Substitutions in a nanobody against a cupin protein

A tryptophan, with its broad, flat indole ring, sits on a strand of the target, a cupin domain-containing protein from Martelella alba. Around it lie methionines, other aromatic residues and loops bearing charged side chains. The binder is a 116-residue nanobody whose three variable loops, CDR1, CDR2 and CDR3, face this site. Every structure and outcome here comes from computation, and nothing has been measured.

Target sequence: MLLMSEAEGEMTAMRAWFRDGTVTHWHSHPRGQLLVALSGAGRACCEGGTVIALAPGDALWFPPGNRHWHGAAEGSDFSYISVQQVEDGAYVRWMEPVGQAKNEEPPR

Starting binder: EVQLVESGGGLVQAGGSLGLSCSASGLLFRHFIMGWYRQAPGKQREFVARIYNDGSTEYADTVKGRFTISRDNAKNTVYLQMNSLKPEDTAVYYCSSSFGGINEYWGQGTLVTVSS

Here is the predicted structure of the unmutated complex.
């Protein structure tokens, strides 16, 4: 964690590393999330959208309440910085793991 | 460093109850998904229960209605209340923590033996 806070409306910031092809759970941020790619090749997807490729220096904004996931592209590691604000003591709402029993695989 | 320490395991008769707890340190507990998994001899580790950072829960079908997961963020502790225990529930129970799939941590496990 690069910047921690529990105070309402304050920013939090973290650096994360993903191994070969691994991704977060589906999640949302009550006040949105800025994601800035640092190294490697990444991918991200909003609910109902298509997978977006991420290269170092790319930035994405996930609006408040938007369900999404992000992580490493297949065959690569990936790292990023993310910034999100606190609302009601939380800056993230974790949801189900990405994946499905019969659904088409997420784009790679 | 993250540490997860389970306690509460032991021997119990079928039909009985047992409460497990898992104490966490070295993490921002309230923001993590906490869970319980179990591994019976000769079997793969299987999901038992999970509690999300918003308090919502999920259970494996084999324990639904008998087991209850809960958390106390003030004490950095997750609990598993196991009721109506069966011999098939005999396993080593592992506490888990996950930051949405980014970081995953495991405890050493606690043995639960259910005798008939």
């Amino acid at each position: 964690m690069l910047l921690m806070s529990e105070a309402e409306g304050e920013m939090t910031a973290m650096r994360a590393w993903f191994r070969d092809g691994t991704v977060t759970h589906w999640h949302s941020h009550p006040r949105g999330q800025l994601l800035v790619a640092l190294s490697g090749a990444g991918r991200a997807c909003c609910e109902g959208g298509t997978v977006i490729a991420l290269a170092p220096g790319d930035a994405l904004w996930f609006p408040p309440g938007n369900r999404h996931w992000h992580g490493a592209a297949e065959g690569s590691d990936f790292s990023y910085i993310s910034v999100q604000q606190v609302e009601d003591g939380a800056y993230v709402r974790w949801m189900e793991p990405v994946g499905q029993a019969k659904n088409e695989e997420p784009p790679r | 460093e993250v540490q997860l320490v389970e306690s509460g395991g032991g021997l119990v008769q079928a039909g009985g109850s047992l409460g497990l707890s898992c104490s966490a340190s070295g993490l921002l507990f309230r923001h993590f998904i906490m869970g319980w998994y179990r591994q019976a001899p000769g079997k793969q580790r299987e999901f038992v229960a999970r509690i999300y950072n918003d308090g919502s829960t999920e259970y494996a079908d084999t324990v639904k209605g008998r087991f209850t997961i809960s958390r106390d963020n003030a004490k950095n502790t997750v609990y598993l209340q196991m009721n109506s225990l069966k011999p098939e529930d005999t396993a080593v129970y592992y506490c888990s923590s996950s930051f949405g799939g980014i970081n995953e941590y495991w405890g050493q496990g606690t043995l639960v033996t259910v005798s008939s």

Numbering runs sequentially along each chain, not by an antibody scheme. Every substitution is in the binder, and each mutant is made from and compared with the baseline, the best design so far.

Problem. What consequence does I33V have for predicted binding?

Solution. Predicted binding becomes weaker. Ile33, in CDR1, rests against the target's His25 and Trp94, and with valine the binder has no reliable placement. Valine is one carbon shorter and may fail to fill the space beside these rings.

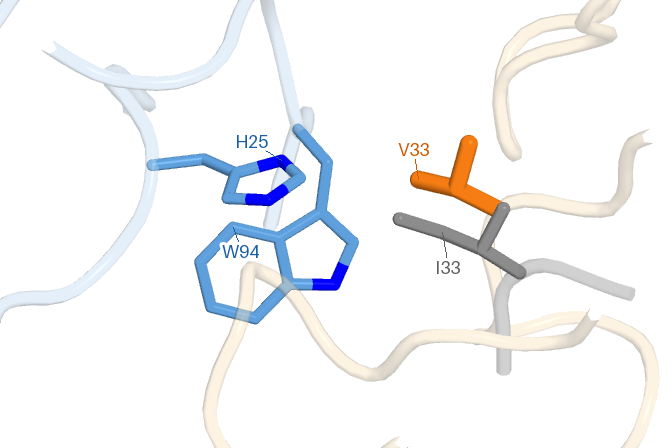
I33V with target His25 and Trp94; in the close-ups, old side chains are gray, new ones orange and target residues blue. In every panel, a dashed line is a polar contact in that particular model; a bond that most other predictions lack is treated as absent in the text.

Problem. With I33F and N53S, is the binder expected to hold on as well as before?

Solution. No, it is expected to hold on less well, and its position becomes uncertain. Asn53, in CDR2, hydrogen-bonds to the backbone of target Val92 and Trp94. Serine may be too short to do so, or phenylalanine may crowd the space Ile33 occupies.

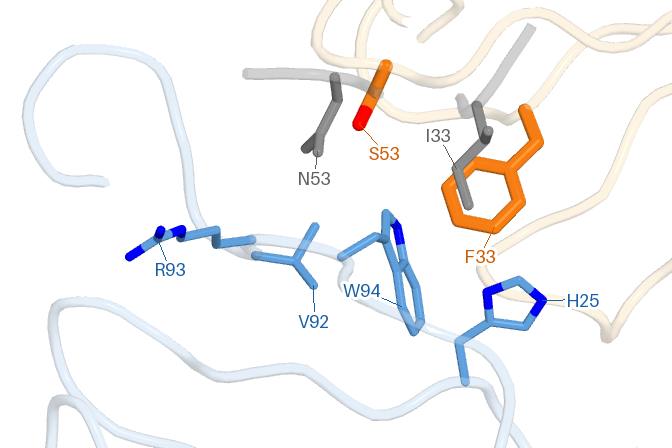
I33F and N53S with target His25, Val92 and Trp94.

Problem. Are L28N and Y52A bad news for predicted binding?

Solution. Yes, the prediction worsens, and no dependable complex emerges. Leu28, in CDR1, lies against target Met4, while Tyr52, in CDR2, covers target Trp94 and Met95. Both substitutions remove nonpolar surface, so either could be responsible.

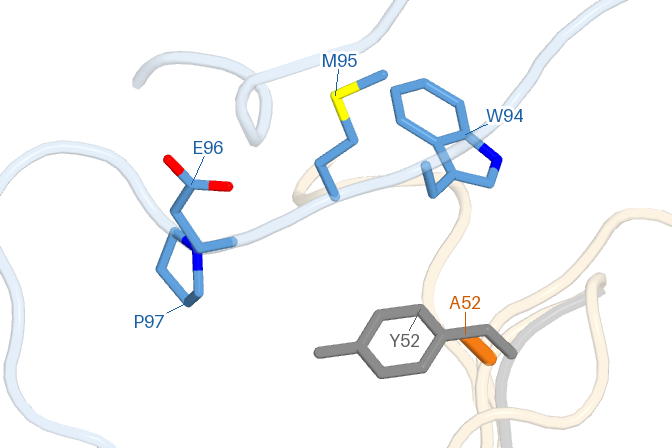
Y52A with target Trp94, Met95 and Glu96.

Problem. Imagine the baseline with Y52F and G101E. How would its predicted affinity compare?

Solution. Predicted affinity is lower, with no settled arrangement. Phenylalanine keeps the ring of Tyr52 but drops its hydroxyl. Gly101, in CDR3, only grazes target Val23 and His25, and glutamate adds bulk and charge there. Their effects cannot be separated.

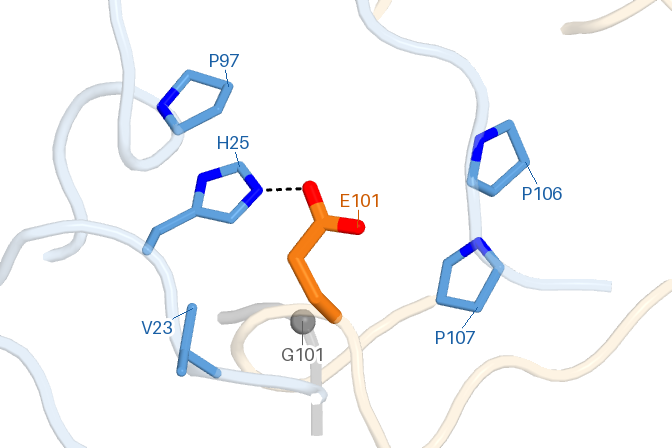
G101E with target Val23, His25 and Pro97.

Problem. In which direction do F99Y and G101L push predicted binding?

Solution. Downward, and the model cannot place the binder with confidence. Phe99, in CDR3, nestles against target Met14, Tyr91 and Trp94. An added hydroxyl may suit that largely nonpolar patch poorly, or leucine may restrict a loop that glycine leaves flexible.

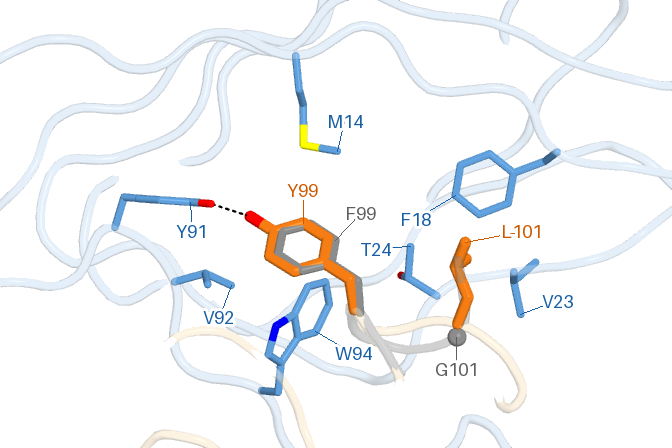
F99Y and G101L with target Met14, Val23, Tyr91 and Trp94.

Problem. Is the pair S98T and F99L an upgrade in predicted binding?

Solution. Yes, it is a predicted upgrade and becomes the baseline. Thr98, in CDR3, just brushes target His25, as serine did. Leu99 keeps the contact with target Trp94 but gives up Met14 and Tyr91. Elsewhere, the binder's Ile102 gains contact with target Trp94, and its Asp54 settles against target Arg93. The smaller leucine may let CDR3 seat better, though threonine could also help by shaping the loop.

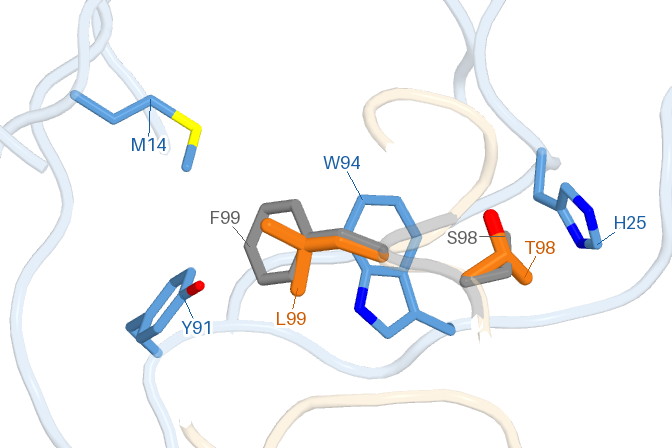
F99L and S98T with target Met14, His25, Tyr91 and Trp94.

Problem. What consequence do R30S and R50K have for predicted binding?

Solution. Predicted binding becomes much weaker, and the complex is poorly defined. Arg30, in CDR1, forms a salt bridge with target Glu6 and a hydrogen bond to the backbone of target Gly89. Serine has neither the charge nor the reach. Lysine keeps the charge of Arg50, in CDR2, but may disturb its fit against target Pro97.

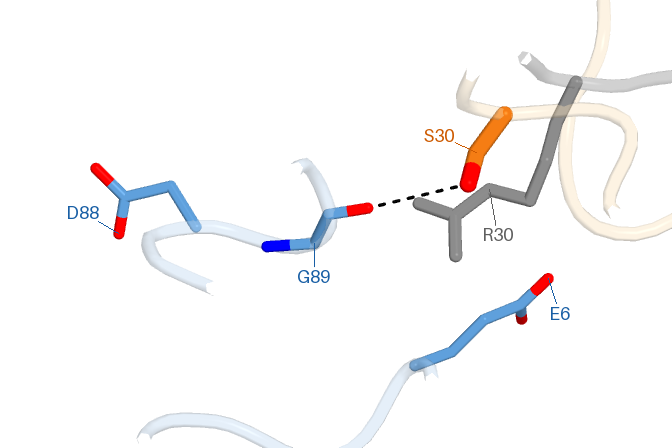
R30S with target Glu6, Asp88 and Gly89.

Problem. Is the mutant with R30Y and D54N expected to hold on as well as the baseline?

Solution. No, its expected hold is far poorer, with no trustworthy placement. The binder's Arg30 pairs with target Glu6, and Asp54, in CDR2, pairs with target Arg93. Neutral replacements rule out both salt bridges at once, leaving open which change matters.

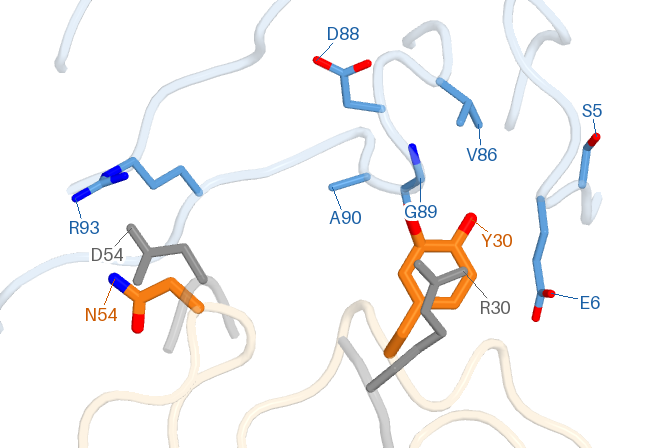
R30Y and D54N with target Glu6, Gly89 and Arg93.

Problem. Do Y52R and G101E spell bad news for predicted binding?

Solution. Yes, the prediction is much worse, and the binder finds no clear position. Its Tyr52 now spans target Trp94, Met95 and Glu96, a surface that a flexible, charged arginine may cover poorly. But Glu101, replacing a glycine at the edge of target Phe18 and His25, has appeared in a weaker mutant before and could be the cause.

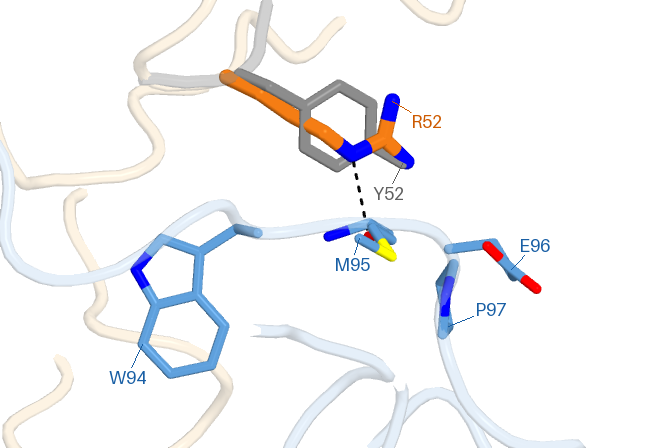
Y52R with target Trp94, Met95 and Glu96.

Problem. Imagine a binder differing from the baseline only by L28R and G100T. How would its predicted affinity compare?

Solution. Predicted affinity is far lower, and the docking is uncertain. Arginine puts a charge where Leu28 meets target Met4. Gly100, in CDR3, makes a backbone-to-backbone hydrogen bond with target His25, a close approach that branched threonine may obstruct.

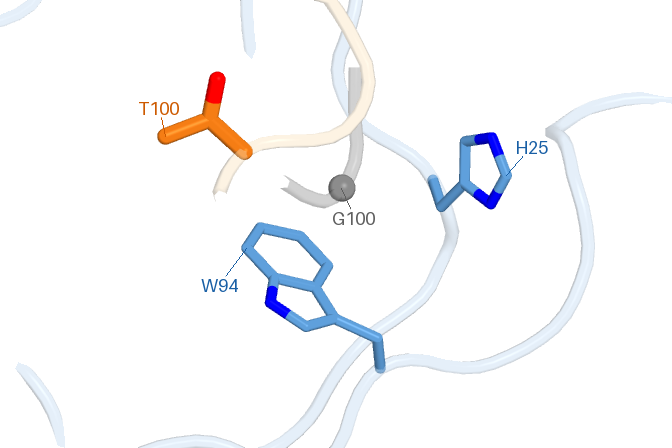
G100T with target His25 and Trp94.

Problem. Which way do L99V and G100Y move predicted binding?

Solution. Sharply downward, leaving no convincing complex. Valine shortens the side chain that leans on target Trp94, while tyrosine puts a large ring where the binder's backbone meets target His25. Either could unseat CDR3.

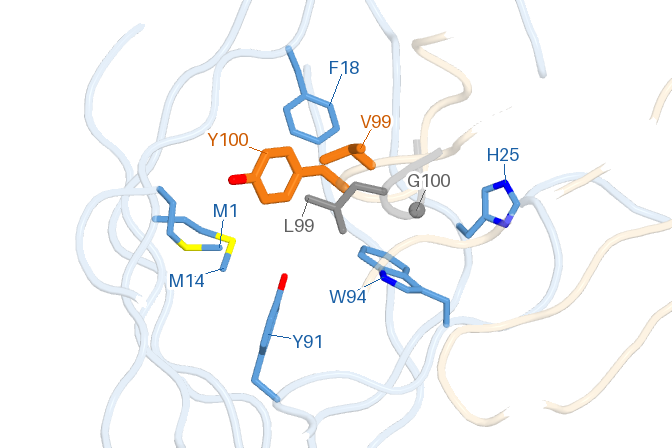
G100Y and L99V with target Phe18, His25 and Trp94.

Problem. Is L99V alone an upgrade in predicted binding?

Solution. No, it is a large predicted downgrade, again without a reliable placement. Valine branches nearer the backbone and probably cannot reach target Trp94 as leucine and phenylalanine do. It suffices for a large loss, so the previous mutant says little about Tyr100.

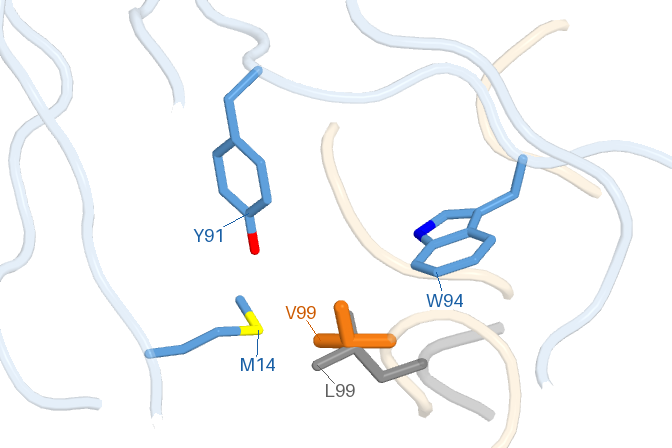
L99V with target Met14, Tyr91 and Trp94.

Problem. What does I33L do to predicted binding?

Solution. Predicted binding becomes much weaker, and the binder's position is unresolved. Leucine matches isoleucine in size but branches differently. Taken with I33V, this suggests that the fit against target His25 and Trp94 depends on shape as well as volume.

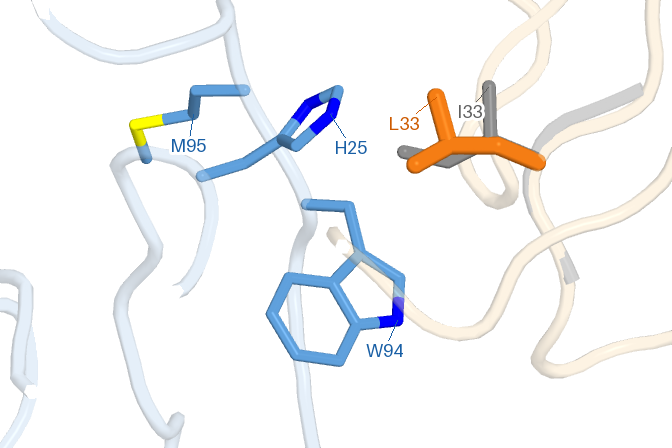
I33L with target His25, Trp94 and Met95.

Problem. Is the H31Q mutant expected to hold on as well as the baseline?

Solution. Yes, and it is expected to hold on better, so it becomes the baseline. His31, in CDR1, touches target Tyr91 and hydrogen-bonds through its own backbone to target Trp94. Gln31 keeps both, adds contact with target Ala90, and hydrogen-bonds to target Glu6 and the backbone of Gly89 and Tyr91. Its flexible amide, both donor and acceptor, seems well matched to this loop. The binder's Leu28 also reaches target Glu6 and its Arg30 bonds to the backbone of target Asp88, although its Asn53 no longer presses against target Trp94.

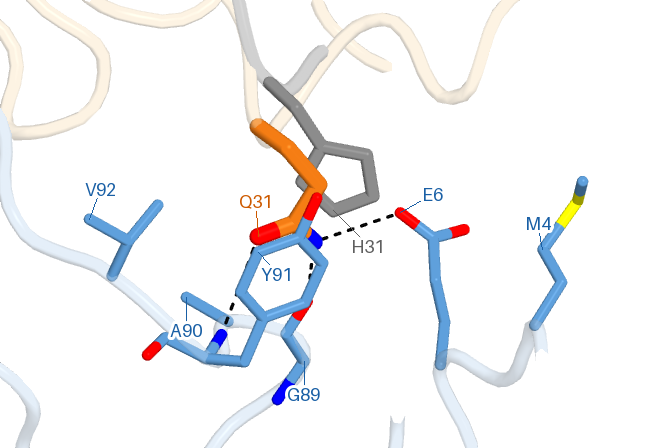
H31Q with target Glu6, Gly89, Ala90 and Tyr91.

Problem. Are Q31E and D54G bad news for predicted binding?

Solution. Yes, the prediction is far worse. Glu31 keeps only the contacts histidine had, losing glutamine's side-chain hydrogen bonds. A carboxylate cannot donate them and probably repels target Glu6. Gly54 also forfeits the salt bridge to target Arg93, and the binder's Arg30 lets go of target Asp88, so the loss may have several sources.

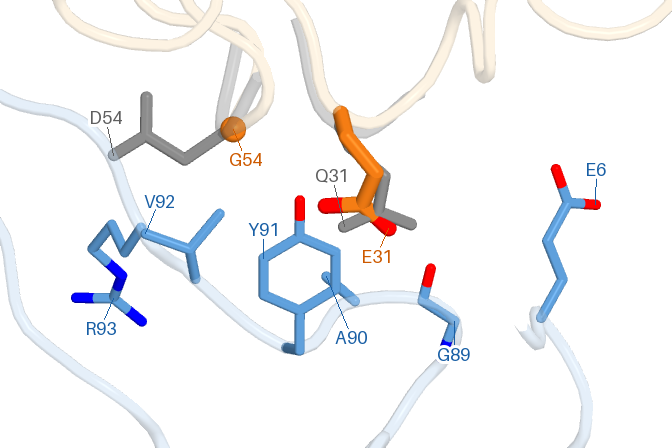
Q31E and D54G with target Glu6, Gly89, Tyr91 and Arg93.

Problem. Imagine the baseline carrying G100Y and I102K. How would its predicted affinity compare?

Solution. Predicted affinity is much lower, with no well-defined complex. Ile102, in CDR3, lies among target Phe18, Thr24 and Trp94, a mostly nonpolar setting where lysine's charge is probably costly. Tyr100 may also disrupt the backbone bond to target His25.

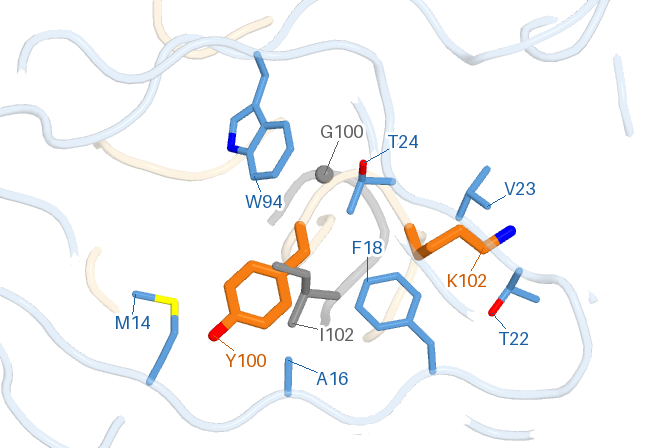
G100Y and I102K with target Phe18, Thr24 and Trp94.

Problem. In which direction do D54Y and E58D push predicted binding?

Solution. Upward, and this mutant becomes the baseline. Tyr54 trades the salt bridge with target Arg93 for close contact with that residue and Ala90. Also in CDR2, Glu58 only skims target Glu96, whereas Asp58 forms a salt bridge with target Lys102. The shorter acid may be better placed between these charges, but neither substitution can take sole credit.

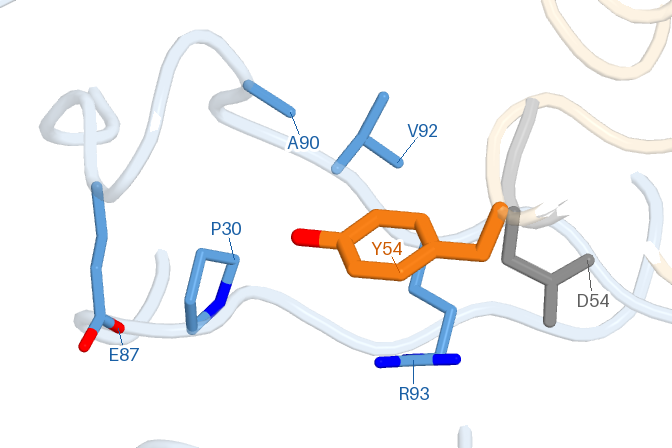
D54Y with target Ala90, Val92 and Arg93.

Problem. Is the pair I33T and E104M an upgrade in predicted binding?

Solution. No, it is a large predicted downgrade. Smaller, polar Thr33 loses target His25 and scarcely reaches Trp94. In CDR3, Met104 drops the contact Glu104 makes with target Arg108. The binder's Arg30 also eases away from target Gly89, and its Leu99 from target Met14, a contact the baseline has regained. The result fits the sensitivity of position 33, though Met104 may contribute.

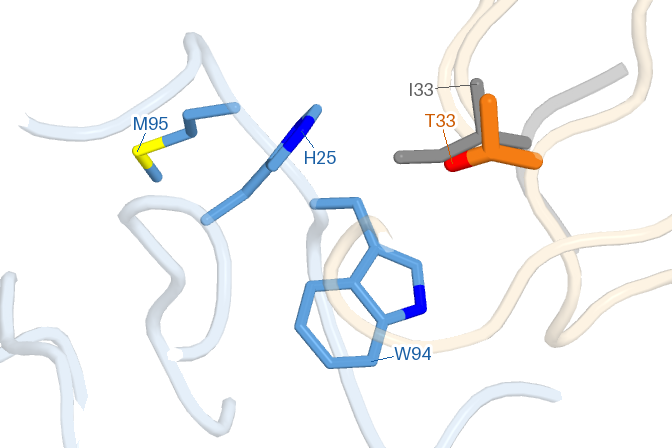
I33T with target His25, Trp94 and Met95.

Problem. What consequence do D58E and G101F have for predicted binding?

Solution. Predicted binding becomes much weaker. Restoring Glu58 loses the salt bridge to target Lys102 and leaves only a faint contact with target Glu96. Phe101 rests on target His25, which glycine merely grazes, but may strain CDR3. The added contact does not rescue the pair.

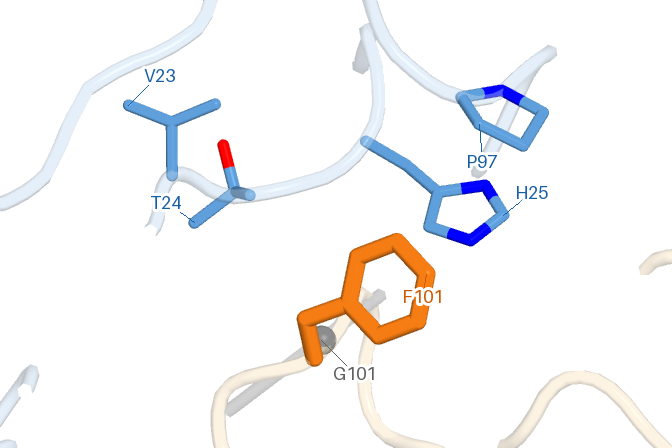
G101F with target Val23, Thr24 and His25.

The best design overall carries H31Q, D54Y, E58D, S98T and F99L. It is predicted to bind far better than the starting binder, though its modelled interface is only moderately certain.

Final binder: EVQLVESGGGLVQAGGSLGLSCSASGLLFRQFIMGWYRQAPGKQREFVARIYNYGSTDYADTVKGRFTISRDNAKNTVYLQMNSLKPEDTAVYYCSSTLGGINEYWGQGTLVTVSS

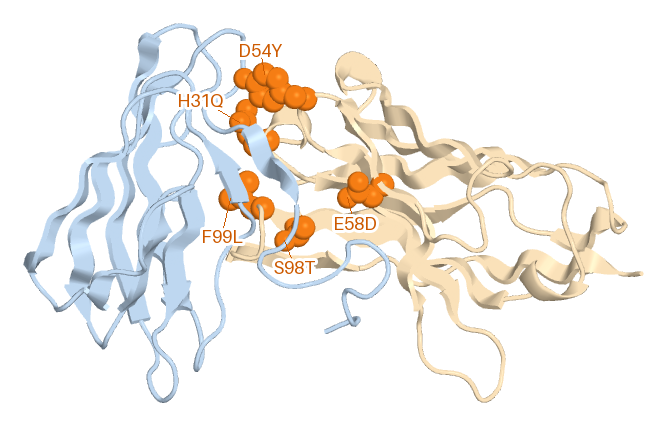
The final complex, with the target pale blue, the binder pale orange and side chains that differ from the start as orange spheres.

The predictions favor a binder that surrounds target Trp94 with well-fitted side chains: isoleucine at binder positions 33 and 102, tyrosine at 52, and leucine at 99, introduced together with Thr98. Shape matters, since I33V, I33L and L99V each weaken predicted binding on their own.

Around that core, they favor hydrogen bonds to the target's backbone from the binder's Arg30, Gln31, Asn53 and Gly100, with Gln31 the one gain traced to a single substitution. At the edges, they favor the binder's Leu28 against target Met4, and its Tyr54 against target Arg93 combined with its Asp58 beside target Lys102.

On the evidence of paired substitutions only, the predictions discourage an acid at binder position 31, a positive charge at 102, the loss of Arg30, and replacing the glycines at 100 and 101, where CDR3 runs close to target His25.